# Substitutions in a nanobody designed against ribosomal protein bS20

Target, small ribosomal subunit protein bS20 from Fibrobacterota: MPSHKSCRKRIATSKKQNVRNRTAKSRMNTAIKRVLSAKDSTSAQTELKNAYSVIDKTAQAGIIHRNMAANRKASLAKAVRKIGA

Starting nanobody (VHH, 120 residues): EVQLAESGGGLVEPGGSLRLSCAASGRGSIFPSLGWGRQAPGKQRELVATIYLSGKKKYVDSVKGRFTISRDNAKNTVYLQMNSLKPEDTAVYYCNADVISLDEPDYESWGQGTQVTVSS

Predicted structure:
């Protein structure tokens, strides 16, 4: 168990980093909610492009793992297809 | 891990009504869909009704016109108003959620179930 602790500790070492992390996650969740709340396929596709950008930026900042970003984008694409069905 | 807390099941006469509730909780989680499935003895579980964040609703044909699904997005709570109940509606009703969580891959979750019995 020791290797997991040291990796996580290095990622979240400062108060400023914690505030930035919470803000980025909130922005990502807001973008996700806008996609999921869309009333039609056209607006959903517009929101999806924005959400992809926000999710990618969040992963590039090291706030979420790249595998999580990929999973999130796949789930949103699936959800947008359901809106059109 | 999210928690799904069902309530509102019980025994009711044919033609009667029940209202099921399910509160979905989990810090930082988003619920793209909330809904209800049911499983009668000896049968496979079936989805009965689903409601999306957009407000779009879907029902299995056997309950259309009798059941109404709704959600309170502020409380992450889903409701199922069941009217004109029939003996064939007898089943364990399970709350169902798609979950987008903080640091885990997205997943589907089911509650523990609430018994609905429609009998004379």

The site is a largely helical, basic surface of the target. At the start, the nanobody's CDR1 lies against target Asn29, Ile32, Lys33 and Leu36. CDR2 meets the stretch from Leu36 to Lys39 and the target's C-terminus, while CDR3 reaches target Lys25, Ile32, Asn71, Arg72 and Ser75.

Every structure and outcome described here is computed, not measured. Numbering is sequential along each chain rather than by an antibody scheme. Each step makes substitutions in the nanobody and is compared with the running best, initially the starting design.

## 1. Ser33Ala and Leu53Met

Ser33Ala in CDR1 and Leu53Met in CDR2 leave predicted binding about the same. Nanobody position 33 has no steady contact with either side chain, and methionine rests on target Leu36 as leucine does, a like-for-like hydrophobic exchange. Nanobody Gly28 gains a backbone hydrogen bond to target Asn29, without evident benefit. The starting design is kept.

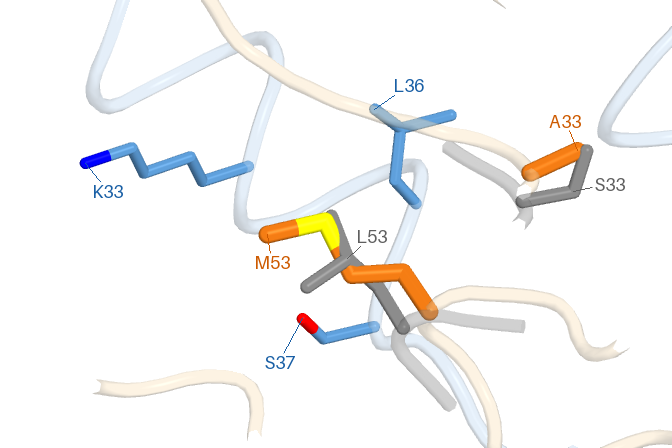
Leu53Met and Ser33Ala near target Lys33, Leu36 and Ser37, with old side chains gray, new ones orange and target residues blue. Here and below, any dashes link polar atoms that lie close in one sampled model; the discussion ignores those that don't recur across predictions.

## 2. Ile30Ser

With Ile30Ser in CDR1, the modelled interaction gets weaker. Isoleucine lies against target Asn29, Ile32 and Lys33, whereas the serine variant cannot be placed reliably on the target. A small polar side chain probably fails to cover Ile32 and the aliphatic stem of Lys33. Ile30 stays.

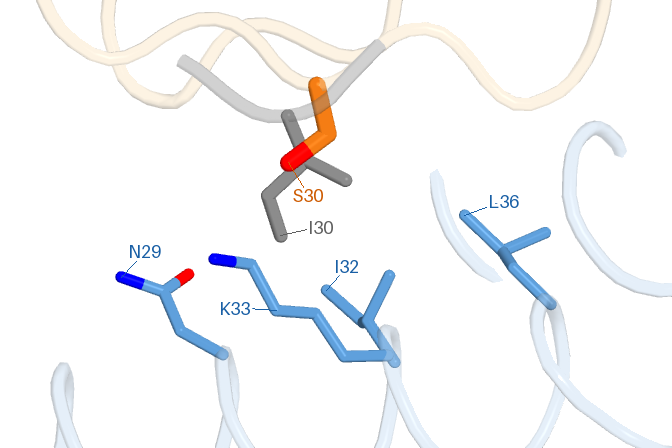
Ile30Ser beside target Asn29, Ile32, Lys33 and Leu36.

## 3. Lys56Tyr and Asp98Leu

The pair Lys56Tyr (CDR2) and Asp98Leu (CDR3) comes out behind in the prediction. Originally, Lys56 hydrogen bonds to the backbone of target Lys82 and Ala85, and Asp98 grazes Lys82. The variant has no dependable binding geometry. Removing an acid near a lysine may be costly, but the two effects cannot be separated, and neither substitution is kept.

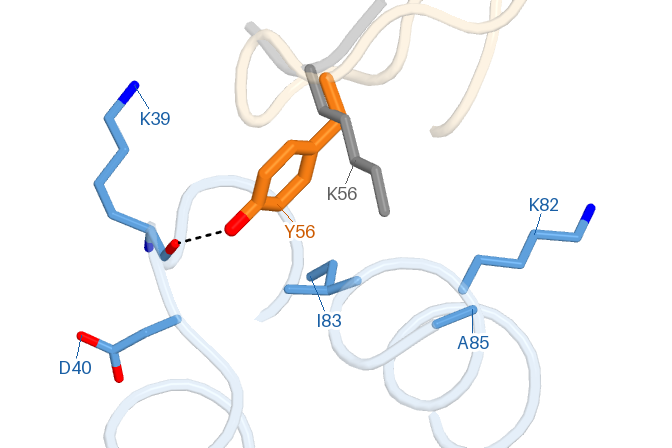
Lys56Tyr near target Lys39, Lys82, Ile83 and Ala85.

## 4. Ile30Val, Leu53Phe and Asp103Gln

Combining Ile30Val, Leu53Phe and, in CDR3, Asp103Gln makes no clear difference to the prediction. Valine retains only target Lys33 among isoleucine's partners, while phenylalanine extends from target Leu36 to Ser37. Glutamine gives up the salt bridge to target Lys25 and merely brushes Met68. Gains and losses may cancel, or each may be minor. The running best is unchanged.

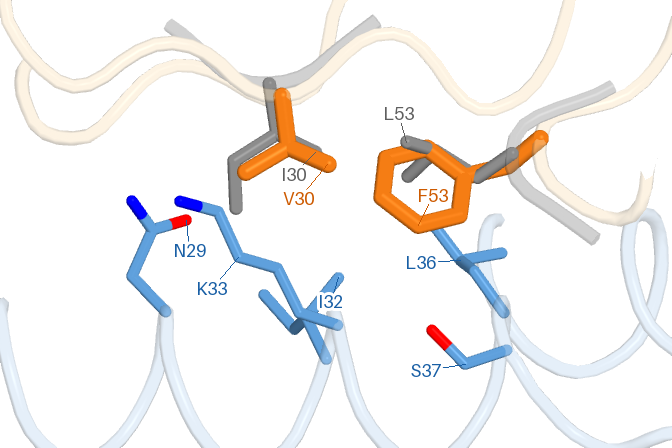
Ile30Val and Leu53Phe with target Ile32, Lys33, Leu36 and Ser37.

## 5. Pro32Leu

The Pro32Leu variant, altered in CDR1, is predicted to bind more weakly. Proline sits against target Leu36, and with leucine the position of the nanobody becomes uncertain. Since leucine is also nonpolar, proline's compact ring or its restraint of the loop is probably what matters. Proline is retained.

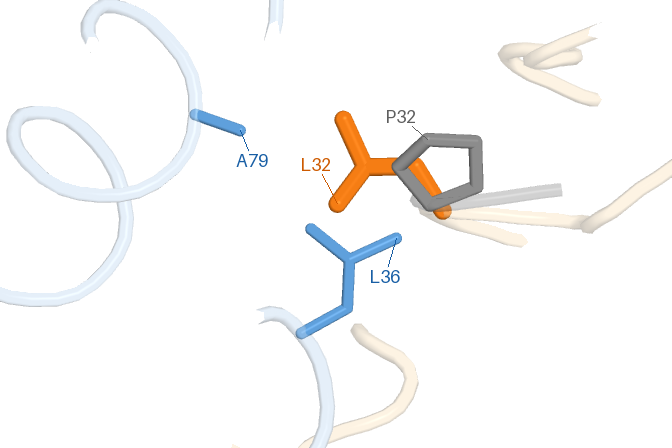
Pro32Leu beside target Leu36 and Ala79.

## 6. Pro32Glu, Leu102Arg and Pro105Asp

Pro32Glu, together with Leu102Arg and Pro105Asp in CDR3, weakens the modelled interaction. Charged residues replace a proline on target Leu36, a leucine on target Lys25 and a proline at the fringe of target Met68 and Asn71. No reliable complex emerges. Losing Pro32 could suffice, given step 5, although arginine may also be repelled by Lys25. All three are discarded.

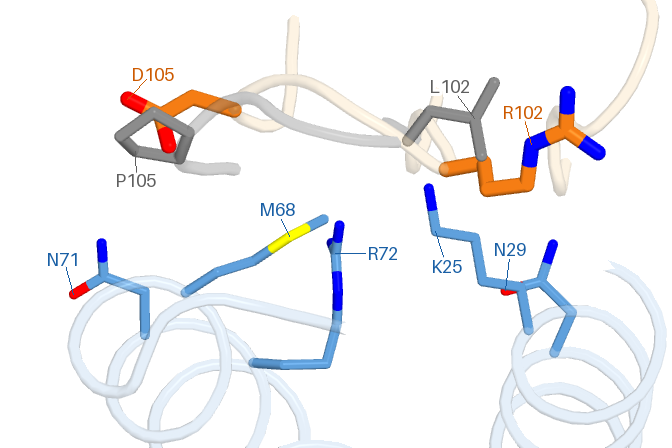
Leu102Arg and Pro105Asp near target Lys25, Met68, Asn71 and Arg72.

## 7. Pro32Ile and Ile100Asp

The design carrying Pro32Ile and, in CDR3, Ile100Asp falls behind in the prediction. Ile100 normally lies against target Ile32 and Arg72, but this variant has no trustworthy placement. Aspartate could in principle pair with the arginine, yet would put a charge beside nonpolar Ile32. The simultaneous loss of proline from target Leu36 obscures its effect. Neither is adopted.

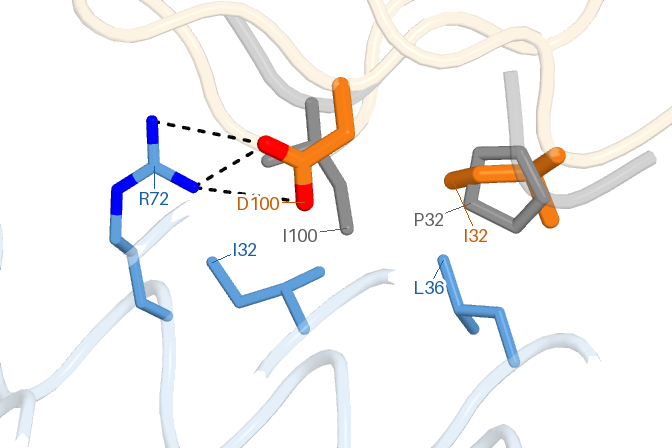
Ile100Asp and Pro32Ile with target Ile32, Leu36 and Arg72.

## 8. Ile100Val

Ile100Val alone leaves the modelled interaction essentially unchanged. The shorter side chain still meets target Arg72 but no longer reaches Ile32. Elsewhere, nanobody Leu102 picks up target Met28, and nanobody Ser54 loses its backbone hydrogen bond with target Leu36. A smaller hydrophobic residue thus seems tolerated, but isoleucine stays.

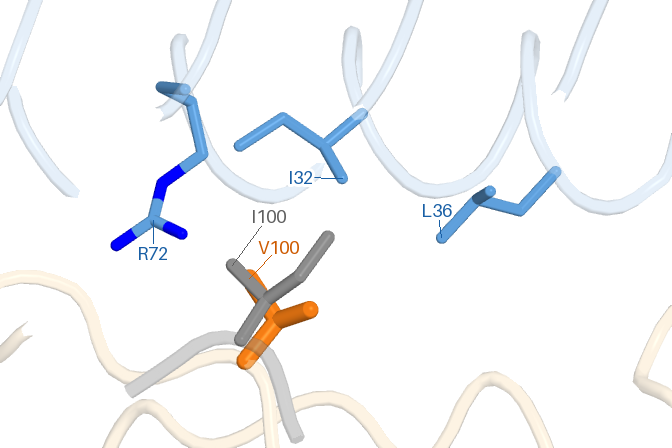
Ile100Val near target Ile32, Leu36 and Arg72.

## 9. Leu53Tyr

With Leu53Tyr, the modelled interaction gets stronger. Tyrosine rests on target Leu36 as leucine does, and new packing appears between nanobody Tyr52 and target Lys82, and between nanobody Asp106 and target Asn71. The ring may help seat the loops, though the contacts at position 53 itself do not explain the gain. This design becomes the running best.

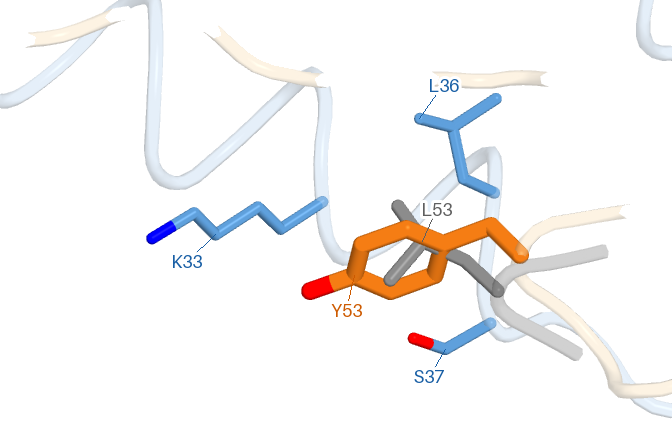
Leu53Tyr beside target Lys33, Leu36 and Ser37.

## 10. Ser54Lys and Asp103Leu

Ser54Lys in CDR2 and Asp103Leu together come out behind in the prediction. In the running best, Ser54 only skims target Leu36. Lysine lies along target Ser37, Ala38 and Lys39 and hydrogen bonds to the backbone of the latter two. However, Leu103 trades the salt bridge with target Lys25 for packing, and nanobody Lys56 loses its bond to target Lys82. A less favorable charge balance against this basic surface may outweigh the added contacts. The pair is dropped.

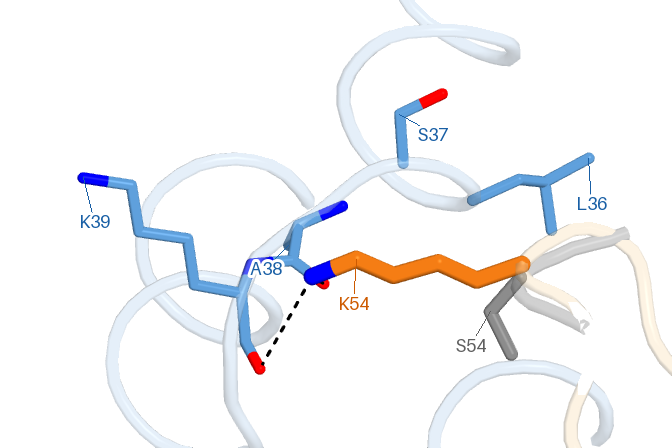
Ser54Lys with target Leu36, Ser37, Ala38 and Lys39.

## 11. Ser54Asn and Ile100Met

The variant with Ser54Asn and Ile100Met is predicted to bind much more tightly. Where serine makes a glancing contact, Asn54 forms a backbone-to-backbone hydrogen bond with target Leu36 and packs against Ser37. It also hydrogen bonds to the backbone of target Ala38 and, through its own backbone, to Lys39. A short, neutral amide seems well matched to this exposed main chain.

Met100 leaves target Ile32, keeps Arg72 and adds Ser75 and Leu76, as a flexible hydrophobic chain lying along a helix can. Neither substitution is tested alone, so the gain belongs to the pair, and both are carried forward.

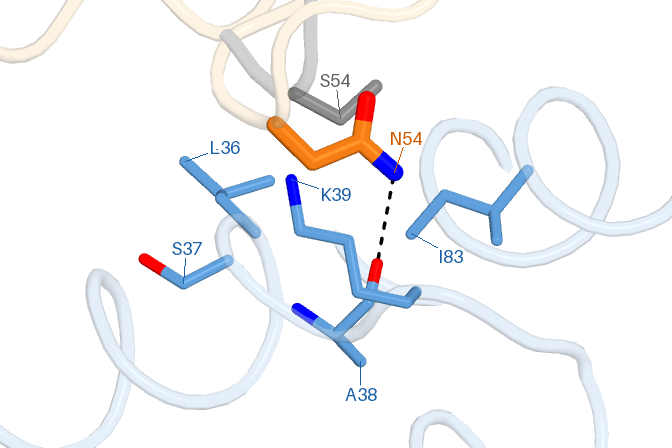
Ser54Asn with target Leu36, Ser37, Ala38 and Lys39.

## 12. Ile30Gln

Ile30Gln makes the modelled interaction weaker. Glutamine still touches target Ile32 and Lys33 but loses Asn29. Backbone hydrogen bonds also disappear between nanobody Asn54 and target Leu36, and between nanobody Asp106 and target Asn71. Taken with the serine and valine variants, this suggests that position 30 needs nonpolar character more than length. Isoleucine remains.

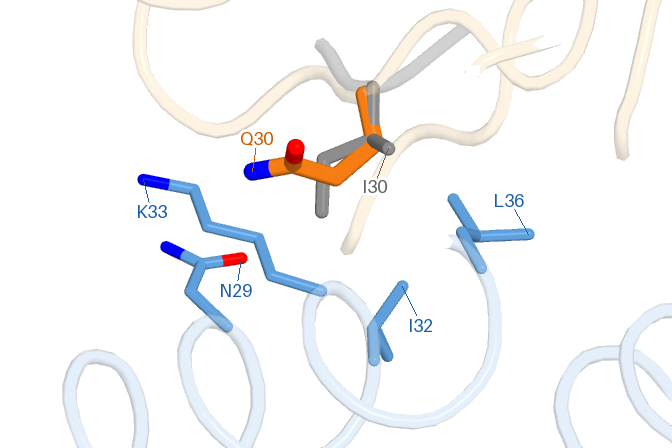
Ile30Gln beside target Asn29, Ile32 and Lys33.

## 13. Leu102Val

Predicted binding holds level with Leu102Val. Both side chains lie against target Lys25, so the extra reach of leucine appears unnecessary. The running best keeps Leu102.

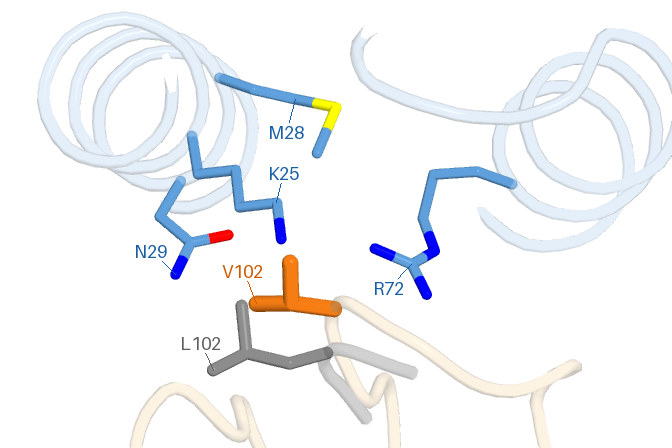
Leu102Val near target Lys25, Met28, Asn29 and Arg72.

## 14. Ser29Ala and Tyr53Met

Ser29Ala in CDR1 and Tyr53Met produce no clear shift in predicted binding. Nanobody position 29 has no persistent partner before or after, and methionine covers target Lys33 and Leu36 just as tyrosine now does. CDR3 gains contact with target Asn29 but loses contacts with Asn71, Ser75 and Leu76. Tyrosine's earlier advantage may therefore depend on the surrounding sequence. Neither substitution is kept.

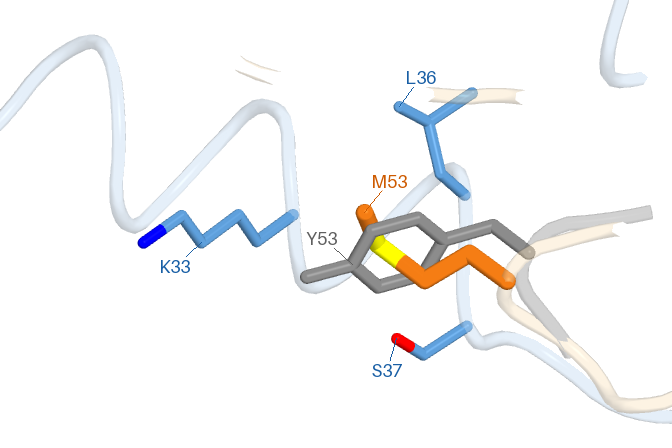
Tyr53Met with target Lys33, Leu36 and Ser37.

## 15. Asn54Asp, Lys56Asp and Asp103Leu

With Asn54Asp, Lys56Asp and Asp103Leu, the design is predicted to bind far more weakly. Of asparagine's contacts, Asp54 preserves only the backbone hydrogen bond to target Lys39. Asp56 abandons lysine's bonds to the backbone of target Lys82, Ile83 and Ala85, while position 103 is only loosely engaged before and after. Aspartate lacks the amide's hydrogen bond donor, which plausibly unsettles position 54, but no single cause is isolated. All three are discarded.

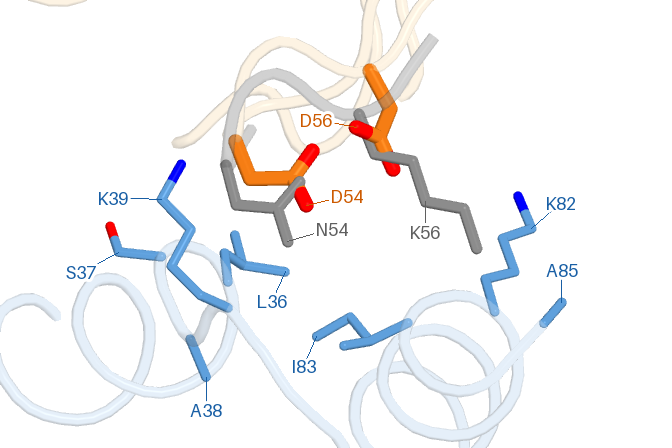
Asn54Asp and Lys56Asp near target Leu36 to Lys39, Lys82, Ile83 and Ala85.

## 16. Lys56Asp, Asp98Glu and Leu102Val

The combination of Lys56Asp, Asp98Glu and Leu102Val comes out ahead in the prediction. Glu98, a methylene longer than aspartate, turns a marginal contact with target Lys82 into a salt bridge. Asp56 again has no steady partner, and Val102 only brushes target Lys25 and Met68.

Because Leu102Val alone is neutral, the gain probably involves the salt bridge, the more negative charge at position 56, or both. The result also suggests that Lys56Asp alone does not explain step 15. All three substitutions enter the running best.

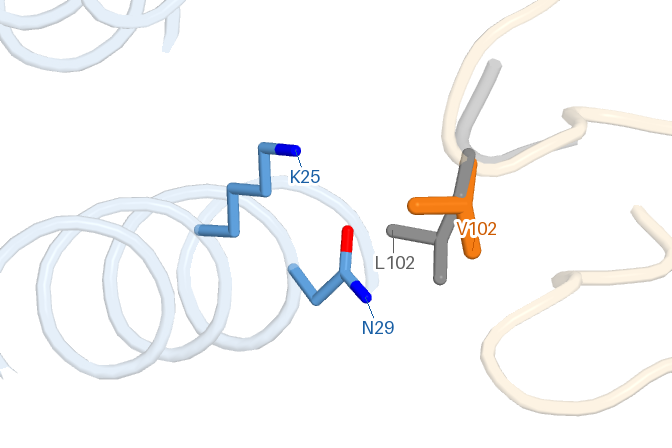
Leu102Val beside target Lys25 and Asn29.

## 17. Ile30Glu, Tyr53Lys and Glu98Ile

The modelled interaction gets much weaker with Ile30Glu, Tyr53Lys and Glu98Ile, and the nanobody cannot be positioned with confidence. Charges replace the side chains covering target Ile32, Lys33 and Leu36, while isoleucine cannot sustain the salt bridge to target Lys82. Each is a plausible chemical mismatch, though their shares are unknown. None is retained.

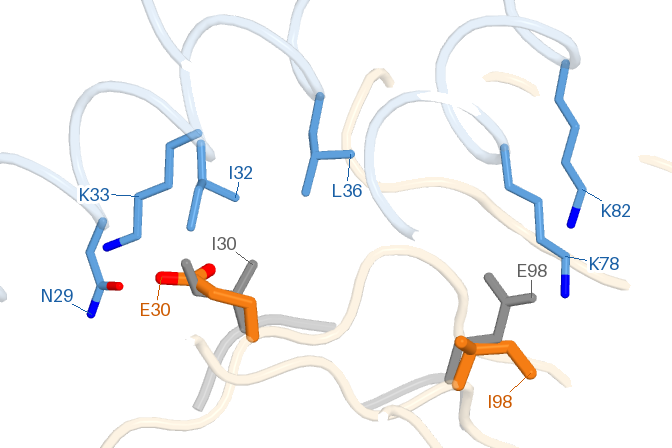
Ile30Glu and Glu98Ile, with the variant laid onto the earlier design's pose, near target Ile32, Lys33, Lys78 and Lys82.

## 18. Val102Leu, Asp103Trp and Pro105Ser

Val102Leu, Asp103Trp and Pro105Ser leave the prediction roughly where it stands. Leucine settles against target Lys25 and Met28, tryptophan exchanges the Lys25 salt bridge for packing on target Ile64, and Ser105 stays peripheral near target Asn71. Nanobody Glu104 gains a backbone hydrogen bond to target Arg72, while contacts with target Asn29, Asn71 and Lys82 lapse elsewhere. This part of CDR3 appears adaptable, but the running best is unchanged.

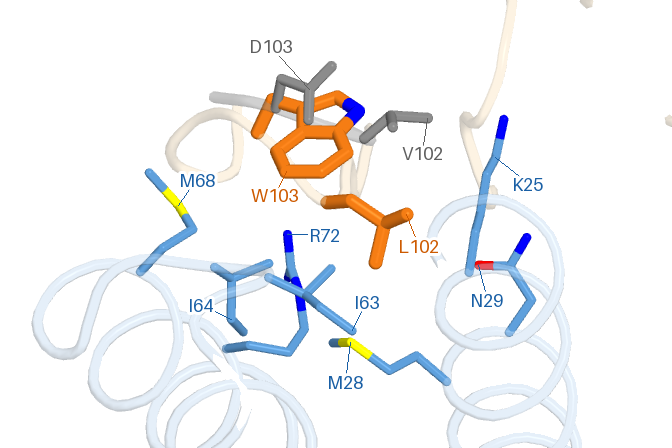
Val102Leu and Asp103Trp near target Lys25, Met28, Ile64 and Met68.

## 19. Asn54Arg, Gly55Asp and Glu98His

Asn54Arg and Gly55Asp in CDR2, with Glu98His, put the design behind in the prediction. Arginine touches target Ser37 and Ile83 but makes none of asparagine's hydrogen bonds. Asp55 loses glycine's faint contact with target Lys39, and both His98 and nanobody Tyr52 part from target Lys82. The lost polar interactions probably account for the decline, and the substitutions are not kept.

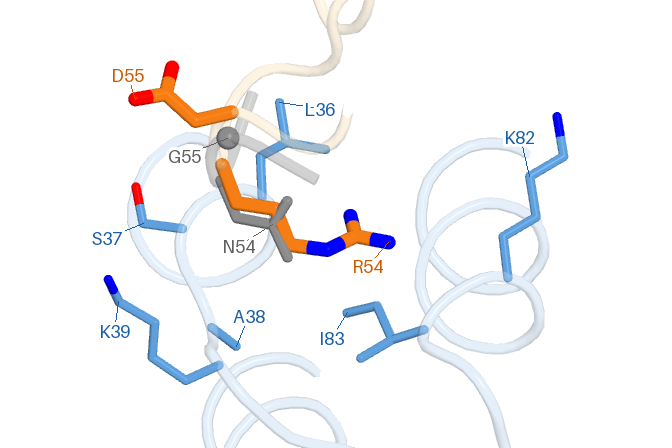
Asn54Arg and Gly55Asp near target Leu36 to Lys39, Lys82 and Ile83.

## The best design and what the predictions favor

The best design overall comes from step 16 and is predicted to bind far more tightly than the start, with a confidently modelled interface. It carries Leu53Tyr, Ser54Asn, Lys56Asp, Asp98Glu, Ile100Met and Leu102Val.

Final sequence: EVQLAESGGGLVEPGGSLRLSCAASGRGSIFPSLGWGRQAPGKQRELVATIYYNGDKKYVDSVKGRFTISRDNAKNTVYLQMNSLKPEDTAVYYCNAEVMSVDEPDYESWGQGTQVTVSS

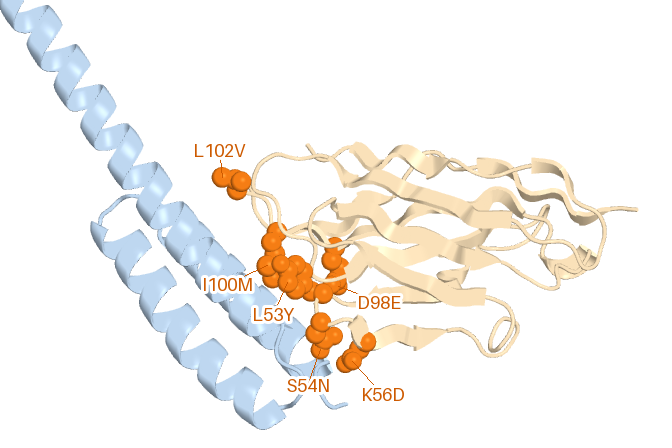
The final complex, with the target pale blue, the nanobody pale orange and side chains that differ from the start as orange spheres.

The predictions favor hydrophobic cover for target Ile32, Lys33 and Leu36, supplied by nanobody Ile30, Pro32 and a tyrosine or methionine at position 53. They favor a neutral amide at position 54 for the target backbone around Ala38, together with Met100 against target Arg72, Ser75 and Leu76. Acids complement the basic residues around these patches: Glu98 pairs with target Lys82, and Asp106, never varied, with Arg72. The salt bridge from Asp103 to target Lys25 appears replaceable, and position 102 accepts leucine or valine.

Designs fare worse in the predictions when they replace Pro32, put a polar residue at position 30, place either charge at position 54 or remove the acid at position 98. The last two trends come only from combined substitutions, so they are less certain, but all four changes are best avoided.